The target was a gamma-glutamylcyclotransferase from Comamonadaceae, with the sequence MPEGLQRYVFVYGTLRRSGRNDINRLEPTPQFIGMGAVRGRLYHIDWYPGLTLGSDEAVDVVGEVYAIEPALEALLDGYEGIESGLDSEYFKRDLEIDVDGRAYPCLVYEANPAFVRGKTLIGHGDWILFSSGANSIS

The starting design was a 73-residue minibinder with the sequence MSPLEEQAEFPGYLAILKAYVAKLDKGELTEDDVKEIEKLIEVTENSGIALFMKIAVLFKRLLKKYREIKAAQ

Predicted structure:
Amino acid sequence: MPEGLQRYVFVYGTLRRSGRNDINRLEPTPQFIGMGAVRGRLYHIDWYPGLTLGSDEAVDVVGEVYAIEPALEALLDGYEGIESGLDSEYFKRDLEIDVDGRAYPCLVYEANPAFVRGKTLIGHGDWILFSSGANSIS
Amino acid sequence: MSPLEEQAEFPGYLAILKAYVAKLDKGELTEDDVKEIEKLIEVTENSGIALFMKIAVLFKRLLKKYREIKAAQ
């Protein structure tokens, strides 16, 4: 139990390095583990994205894995609206994600399908590339 | 506001949001509450701070739900 309590998070949107709410600016400071990917669909919701899981039309959604303390998980839950009392925009999922050949049991905030209905699919699966490229292209 | 200060204030905004959601669920949200929530949206959204901008999204969804309930009455 105690040794299995290390929490990892996979971040794929605004919490990524160079994102609007880069997780490395938050306390308690997370530890970067490495780059990973999750099979799914990445949607452009607004200034932030949403990932839906599953094999249907899936791409490699690019993200980063961090080791996090429980207090940081609590902050992230608040940021993602978990238990806000409103219809949840995100659900907490536990997934194994490979980083450099090693599997990590990661928390993932999966978008509620109801909140991505009608939103643009980011076909290449990389929020940082999309958000920086979109600003650069106009 | 420093990153440390903005993070320290975020739980307070979340608590305010939850209190207003509870008030809405009881049918007790007032037009005066709506005006206060609109001020909170302005402050949090215009902060340029991603933590606060996300809480603004949640406040907006609260007001959207309120307006849908009012329109159905």
């Amino acid at each position: 139990m105690p040794e299995g309590l290390q929490r990892y998070v996979f971040v794929y949107g605004t919490l990524r390095r160079s994102g609007r709410n880069d997780i490395n600016r938050l306390e308690p400071t997370p530890q970067f583990i490495g780059m990973g990917a999750v099979r799914g669909r990445l949607y452009h919701i607004d200034w932030y994205p949403g990932l839906t899981l599953g094999s249907d039309e899936a791409v490699d959604v690019v993200g980063e894995v961090y080791a996090i303390e429980p207090a940081l998980e609590a902050l992230l839950d608040g940021y993602e609206g978990i238990e806000s009392g409103l219809d949840s925009e995100y659900f907490k999922r536990d997934l194994e994600i490979d980083v450099d050949g090693r599997a990590y049991p990661c928390l993932v905030y999966e978008a509620n399908p109801a909140f991505v209905r009608g939103k643009t699919l980011i076909g290449h699966g990389d929020w940082i590339l999309f958000s920086s490229g979109a600003n650069s292209i106009s | 506001m420093s990153p440390l200060e903005e993070q320290a204030e975020f739980p307070g905004y979340l608590a305010i949001l939850k209190a207003y959601v509870a008030k809405l669920d009881k049918g007790e949200l007032t037009e005066d509450d709506v005006k206060e929530i609109e001020k909170l949206i302005e402050v949090t959204e215009n902060s340029g701070i991603a933590l606060f901008m996300k809480i603004a999204v949640l406040f907006k969804r609260l007001l959207k739900k309120y307006r849908e309930i009012k329109a159905a009455q």

The site comprised a helical stretch of the target bearing L75, G78, Y79 and E80, the loop running from G81 to E89, the aromatic residues W47, Y48 and F115, and a segment from R20 to E27. Helix 1 of the binder ran from the target's E27, past L75 and G78, to G85 and L86. Helix 3 reached from the target's R20 across W47 to F115, with binder K54 forming a salt bridge to target E80.

All structures and outcomes described here were computed, and none was measured. Each round tested one swap on the best design so far, called the parent.

Round 1 changed G to R at position 12, in helix 1, and predicted affinity rose. Neither residue made lasting contact with the target, although binder K54 gained a hydrogen bond to the backbone of target Y79. Arginine favors helices more than glycine does, so a steadier helix may have helped indirectly. R12 was carried forward.

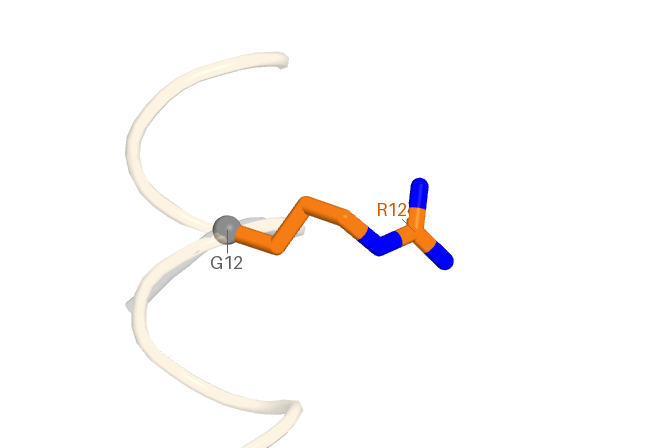
G to R at position 12, with no target residue near enough to draw; close-ups show the old side chain in gray, the new in orange and any target residues in blue. Dashes in these pictures mark polar contacts in a single prediction; the description keeps to bonds found in a majority of the models.

In round 2, F to M at position 10 sent computed binding sharply down. The phenylalanine in helix 1 had lain against target L75, G78 and Y79, and methionine no longer reached G78. Binder L14 picked up that contact, but K54 lost its new hydrogen bond and L58 left target L86. The flexible chain may have seated this parent less well than a flat ring.

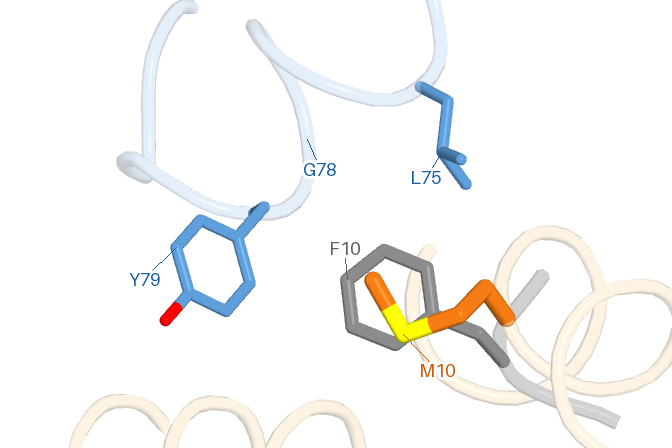
F to M at position 10, with target L75, G78 and Y79.

Round 3 replaced K with R at position 23, and predicted affinity was essentially unchanged. Both side chains were positively charged, and neither engaged the target from this part of helix 1.

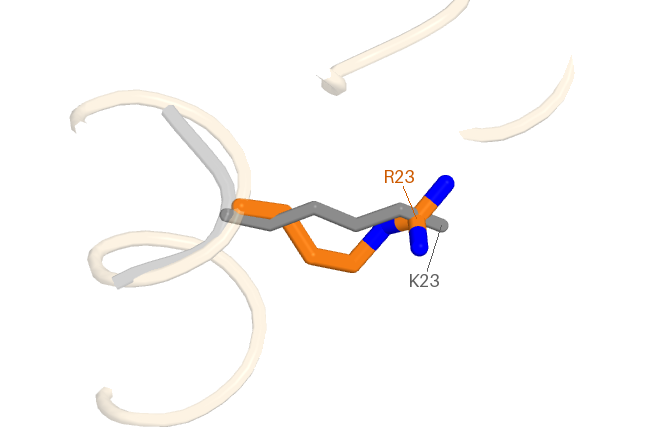
K to R at position 23, with no target residue near enough to draw.

With R to F at position 61, round 4 gave a design predicted to bind far worse. In this parent the arginine, on helix 3, formed a salt bridge with target E89 and rested against F115. Phenylalanine touched both but could not pair with the charge. Binder A50 also lost target W47, while K54 lost Y48 and its hydrogen bond to Y79, suggesting a disturbance along the helix.

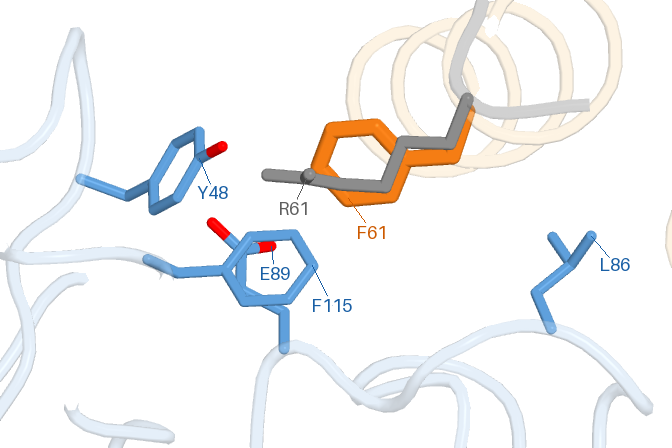
R to F at position 61, with target Y48, L86, E89 and F115.

Round 5 exchanged P for R at position 3, and computed binding stayed level. Proline, at the start of helix 1, had only grazed target R25. Arginine lay against that residue, hydrogen-bonded to its backbone and formed a salt bridge with target E27. Such exposed polar contacts compete with water, which may explain why they added so little.

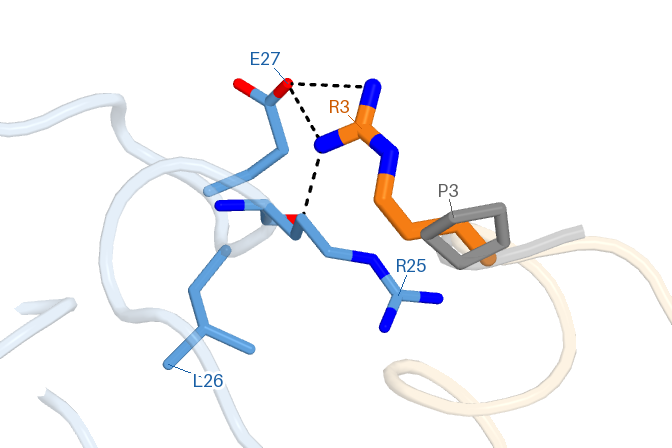
P to R at position 3, with target R25, L26 and E27.

Predicted affinity fell steeply in round 6, which changed M to V at position 53. The methionine in helix 3 had spanned target R20 and W47, whereas valine reached only W47. Binder A50 lost W47, and K54 lost both Y48 and the hydrogen bond to Y79. A short, branched side chain, less suited to a helix, probably supported this region poorly.

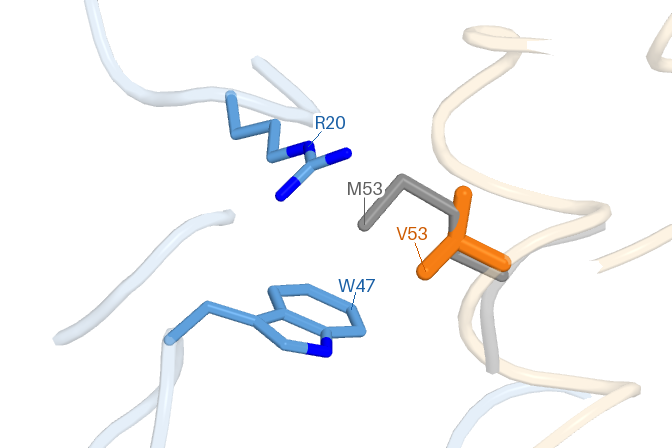
M to V at position 53, with target R20 and W47.

Round 7 introduced L to F at position 58, and the design was predicted to bind better. Leucine, in helix 3, had touched target G81 and L86. Phenylalanine kept only G81, while binder L14 gained target G78. Glycine leaves its backbone exposed, and a flat ring may have covered it more snugly, though the contacts alone did not establish this. F58 joined R12 in the parent.

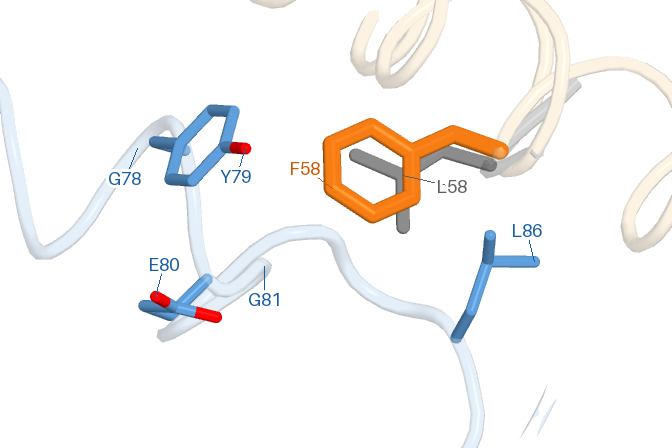
L to F at position 58, with target G78, Y79, E80, G81 and L86.

In round 8, P to Y at position 11 raised predicted affinity. Proline had made no persistent target contact, whereas tyrosine leaned on target L75 and hydrogen-bonded to its backbone, although binder A50 lost W47. The gain could have come from the new contacts, from removing a proline that strained helix 1, or from both. The parent now carried Y11, R12 and F58.

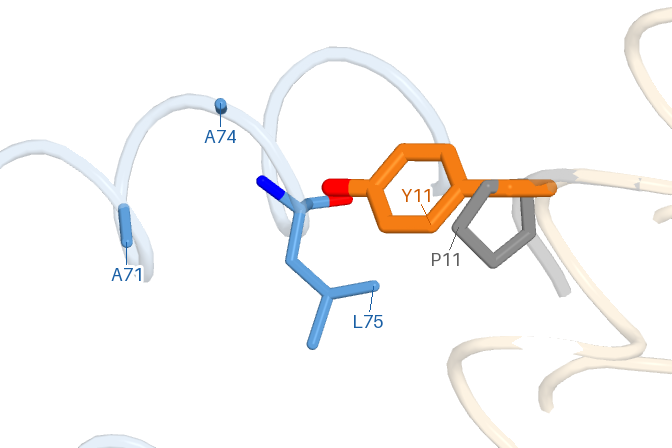
P to Y at position 11, with target A71, A74 and L75.

Round 9 swapped K for M at position 18, with no appreciable change in computed binding. The lysine in helix 1 had rested against target E83 without forming a salt bridge, and methionine merely brushed E83 and S84. The positive charge seemed dispensable here.

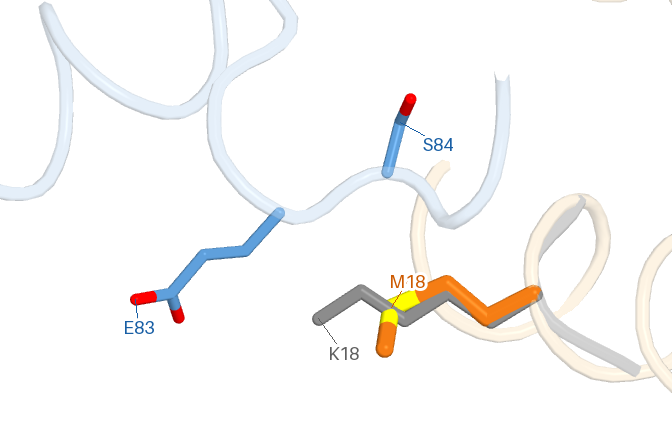
K to M at position 18, with target E83 and S84.

L to F at position 51, in round 10, left predicted affinity where it was. Leucine, in helix 3, had contacted only target Y79. The larger ring also reached target N21, L26 and L75, and binder A50 regained W47. The contacts did not explain why this broader coverage brought no benefit.

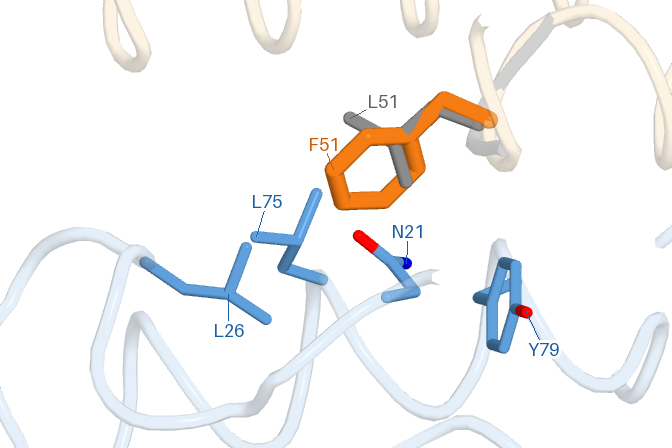
L to F at position 51, with target N21, L26, L75 and Y79.

Round 11 changed V to F at position 57, and computed binding went down. Valine, in helix 3, had nestled against target W47 and Y48, but phenylalanine kept only Y48. Binder K54 lost Y48 and its hydrogen bond to Y79, while L51 gained target N21 and F58 gained L86. The ring was probably too bulky for the space beside the target's aromatic pair and shifted the helix.

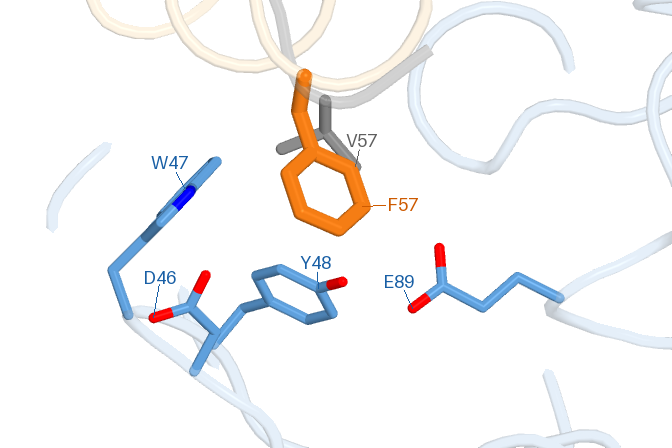
V to F at position 57, with target D46, W47, Y48 and E89.

In round 12, L to M at position 51 was predicted to bind about as well as the parent. Methionine added target L26 and L75 to the existing Y79 contact, and binder A50 again met W47. The position thus appeared to accept hydrophobic side chains of several shapes without rewarding extra reach.

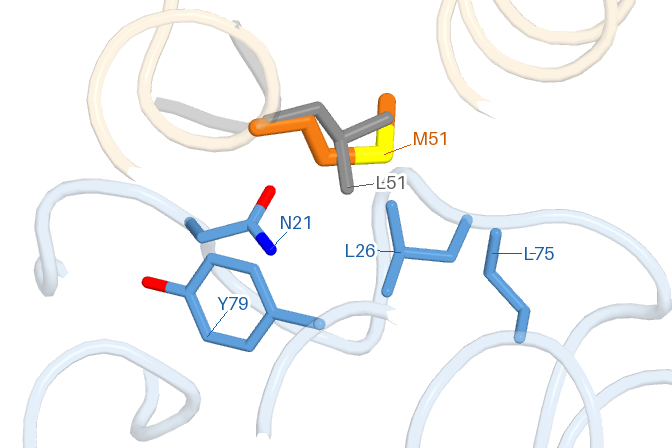
L to M at position 51, with target N21, L26, L75 and Y79.

Round 13 tested P to S at position 3, and predicted affinity held steady. Proline had skimmed target R25 and E27, whereas serine hydrogen-bonded to the R25 backbone. As with arginine, a polar contact at this tip of the binder seemed to count for little.

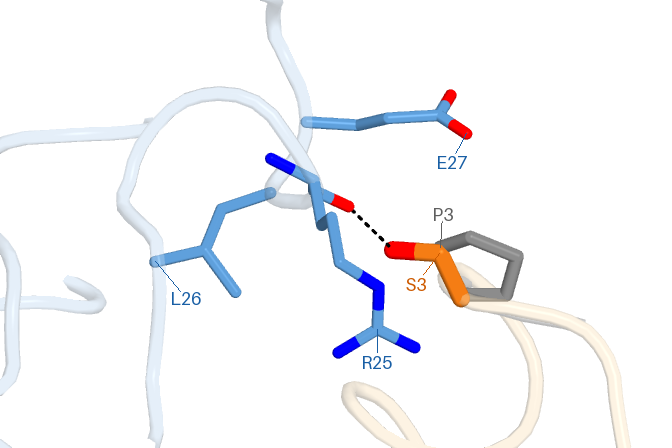
P to S at position 3, with target R25, L26 and E27.

Computed binding hardly moved in round 14, after R to Q at position 61. In the current parent, arginine lay against target L86 and F115 and hydrogen-bonded to the D87 backbone, without the earlier E89 salt bridge. Glutamine made only glancing contact with these residues. Binder L62 gained target L86, perhaps in compensation.

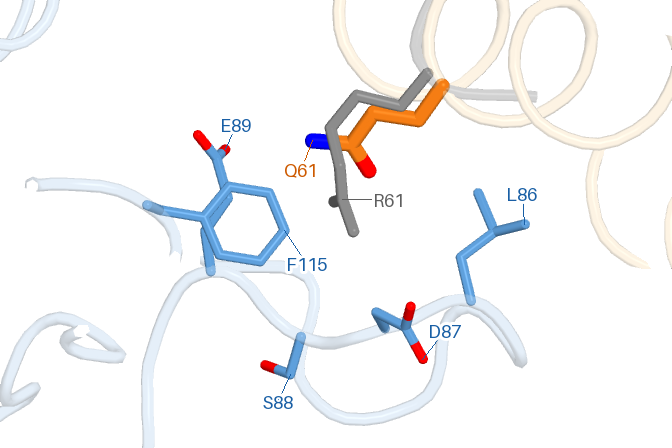
R to Q at position 61, with target L86, D87, S88, E89 and F115.

Round 15 changed L to E at position 14, with no real effect on predicted affinity. Leucine, in helix 1, had covered target G78, which glutamate scarcely reached. Binder A50 gained target W47 as V57 lost it, and R61 formed a hydrogen bond to target Y48. Tolerance of a charge suggested that position 14 was not tightly buried.

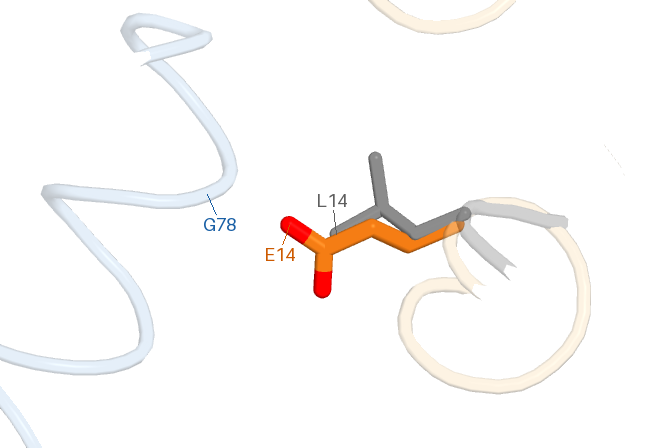
L to E at position 14, with target G78.

R to L at position 61 left computed binding about the same in round 16. Leucine touched target E89 and F115, giving up L86 and the hydrogen bond to D87. Binder L62 took over L86, and V57 lost target W47. This parent apparently needed neither a charge nor a hydrogen bond at position 61.

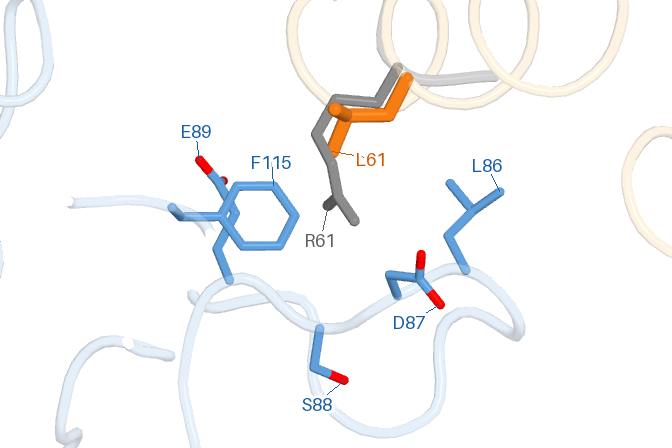
R to L at position 61, with target L86, D87, S88, E89 and F115.

Round 17 substituted Y for R at position 61, and predicted affinity was similar to the parent's. Tyrosine retained target L86 and F115 and both touched and hydrogen-bonded to D87. Binder K65 formed a salt bridge with D87, L62 gained L86, and A50 gained W47. Neither ring size nor loss of charge alone could therefore explain the drop in round 4, which may have depended on the earlier parent and its E89 salt bridge.

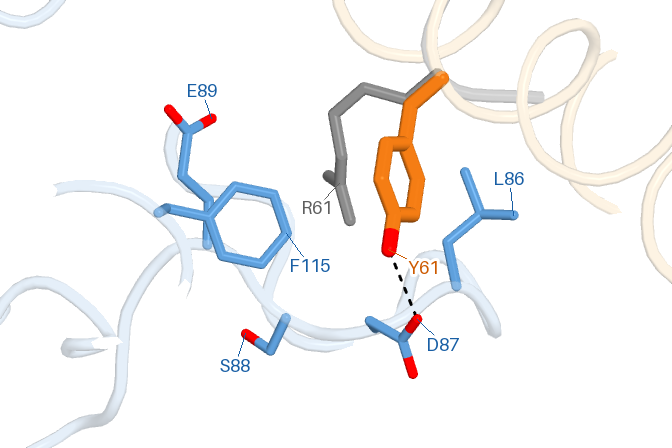
R to Y at position 61, with target L86, D87, S88, E89 and F115.

In round 18, L to F at position 4 made no notable difference to computed binding. Leucine had rested on target E27, while phenylalanine made only faint contact with it, and binder A50 gained W47. An acidic residue at the rim presumably offered little to either hydrophobic side chain.

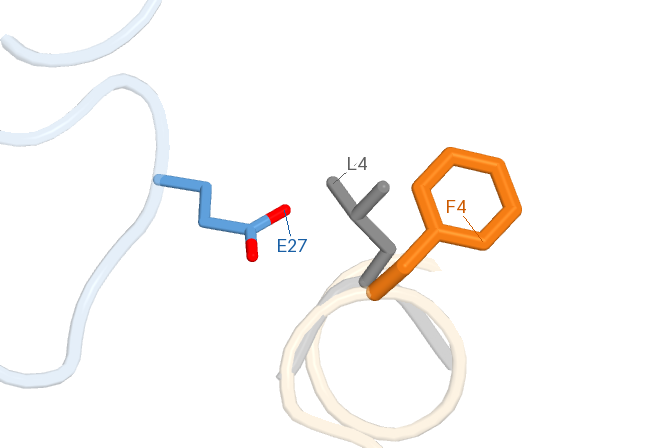
L to F at position 4, with target E27.

Round 19 replaced F with H at position 10, and the design was predicted to bind about equally well. Histidine only brushed target L75, G78 and Y79, where phenylalanine had sat firmly, and binder A50 gained W47. Looser contact alone thus could not account for the drop with methionine. Ring shape may have mattered, or Y11 and F58 may have made this parent more tolerant.

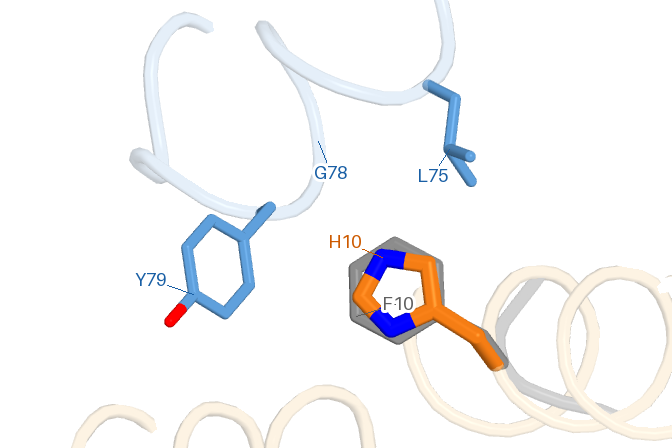
F to H at position 10, with target L75, G78 and Y79.

The best design overall was the one from round 8, combining Y11, R12 and F58. It had a confidently modelled interface and was predicted to bind far better than the starting design. Its sequence was MSPLEEQAEFYRYLAILKAYVAKLDKGELTEDDVKEIEKLIEVTENSGIALFMKIAVFFKRLLKKYREIKAAQ

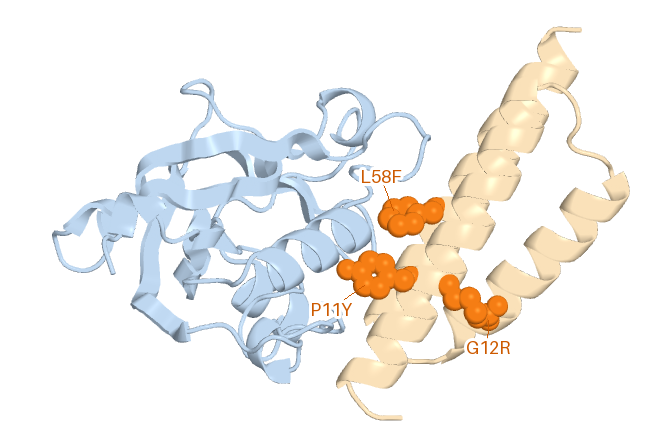
The final complex, with the target in pale blue, the binder in pale orange and the side chains that differ from the start as orange spheres.

Taken together, the predictions favored aromatic side chains along the target's L75 to G81 stretch: a ring at binder position 10, tyrosine at 11 against L75 and phenylalanine at 58 over G81. They also favored arginine over glycine at position 12, possibly for the sake of the helix. On helix 3, they preferred a long methionine at 53, spanning target R20 and W47, and a compact valine at 57, beside W47 and Y48. Binder K54, never itself swapped, paired with target E80, and its hydrogen bond to the Y79 backbone vanished in every round in which computed binding fell.

Binder positions 3, 4, 14, 18, 23 and 51 tolerated the swaps tried, and added contacts there brought no predicted gain. Position 61 accepted glutamine, leucine or tyrosine in the later parent. The choices the predictions argued against were a short, branched residue at 53, a bulky ring at 57 and, at least before Y11 and F58 were present, methionine at 10 or phenylalanine at 61.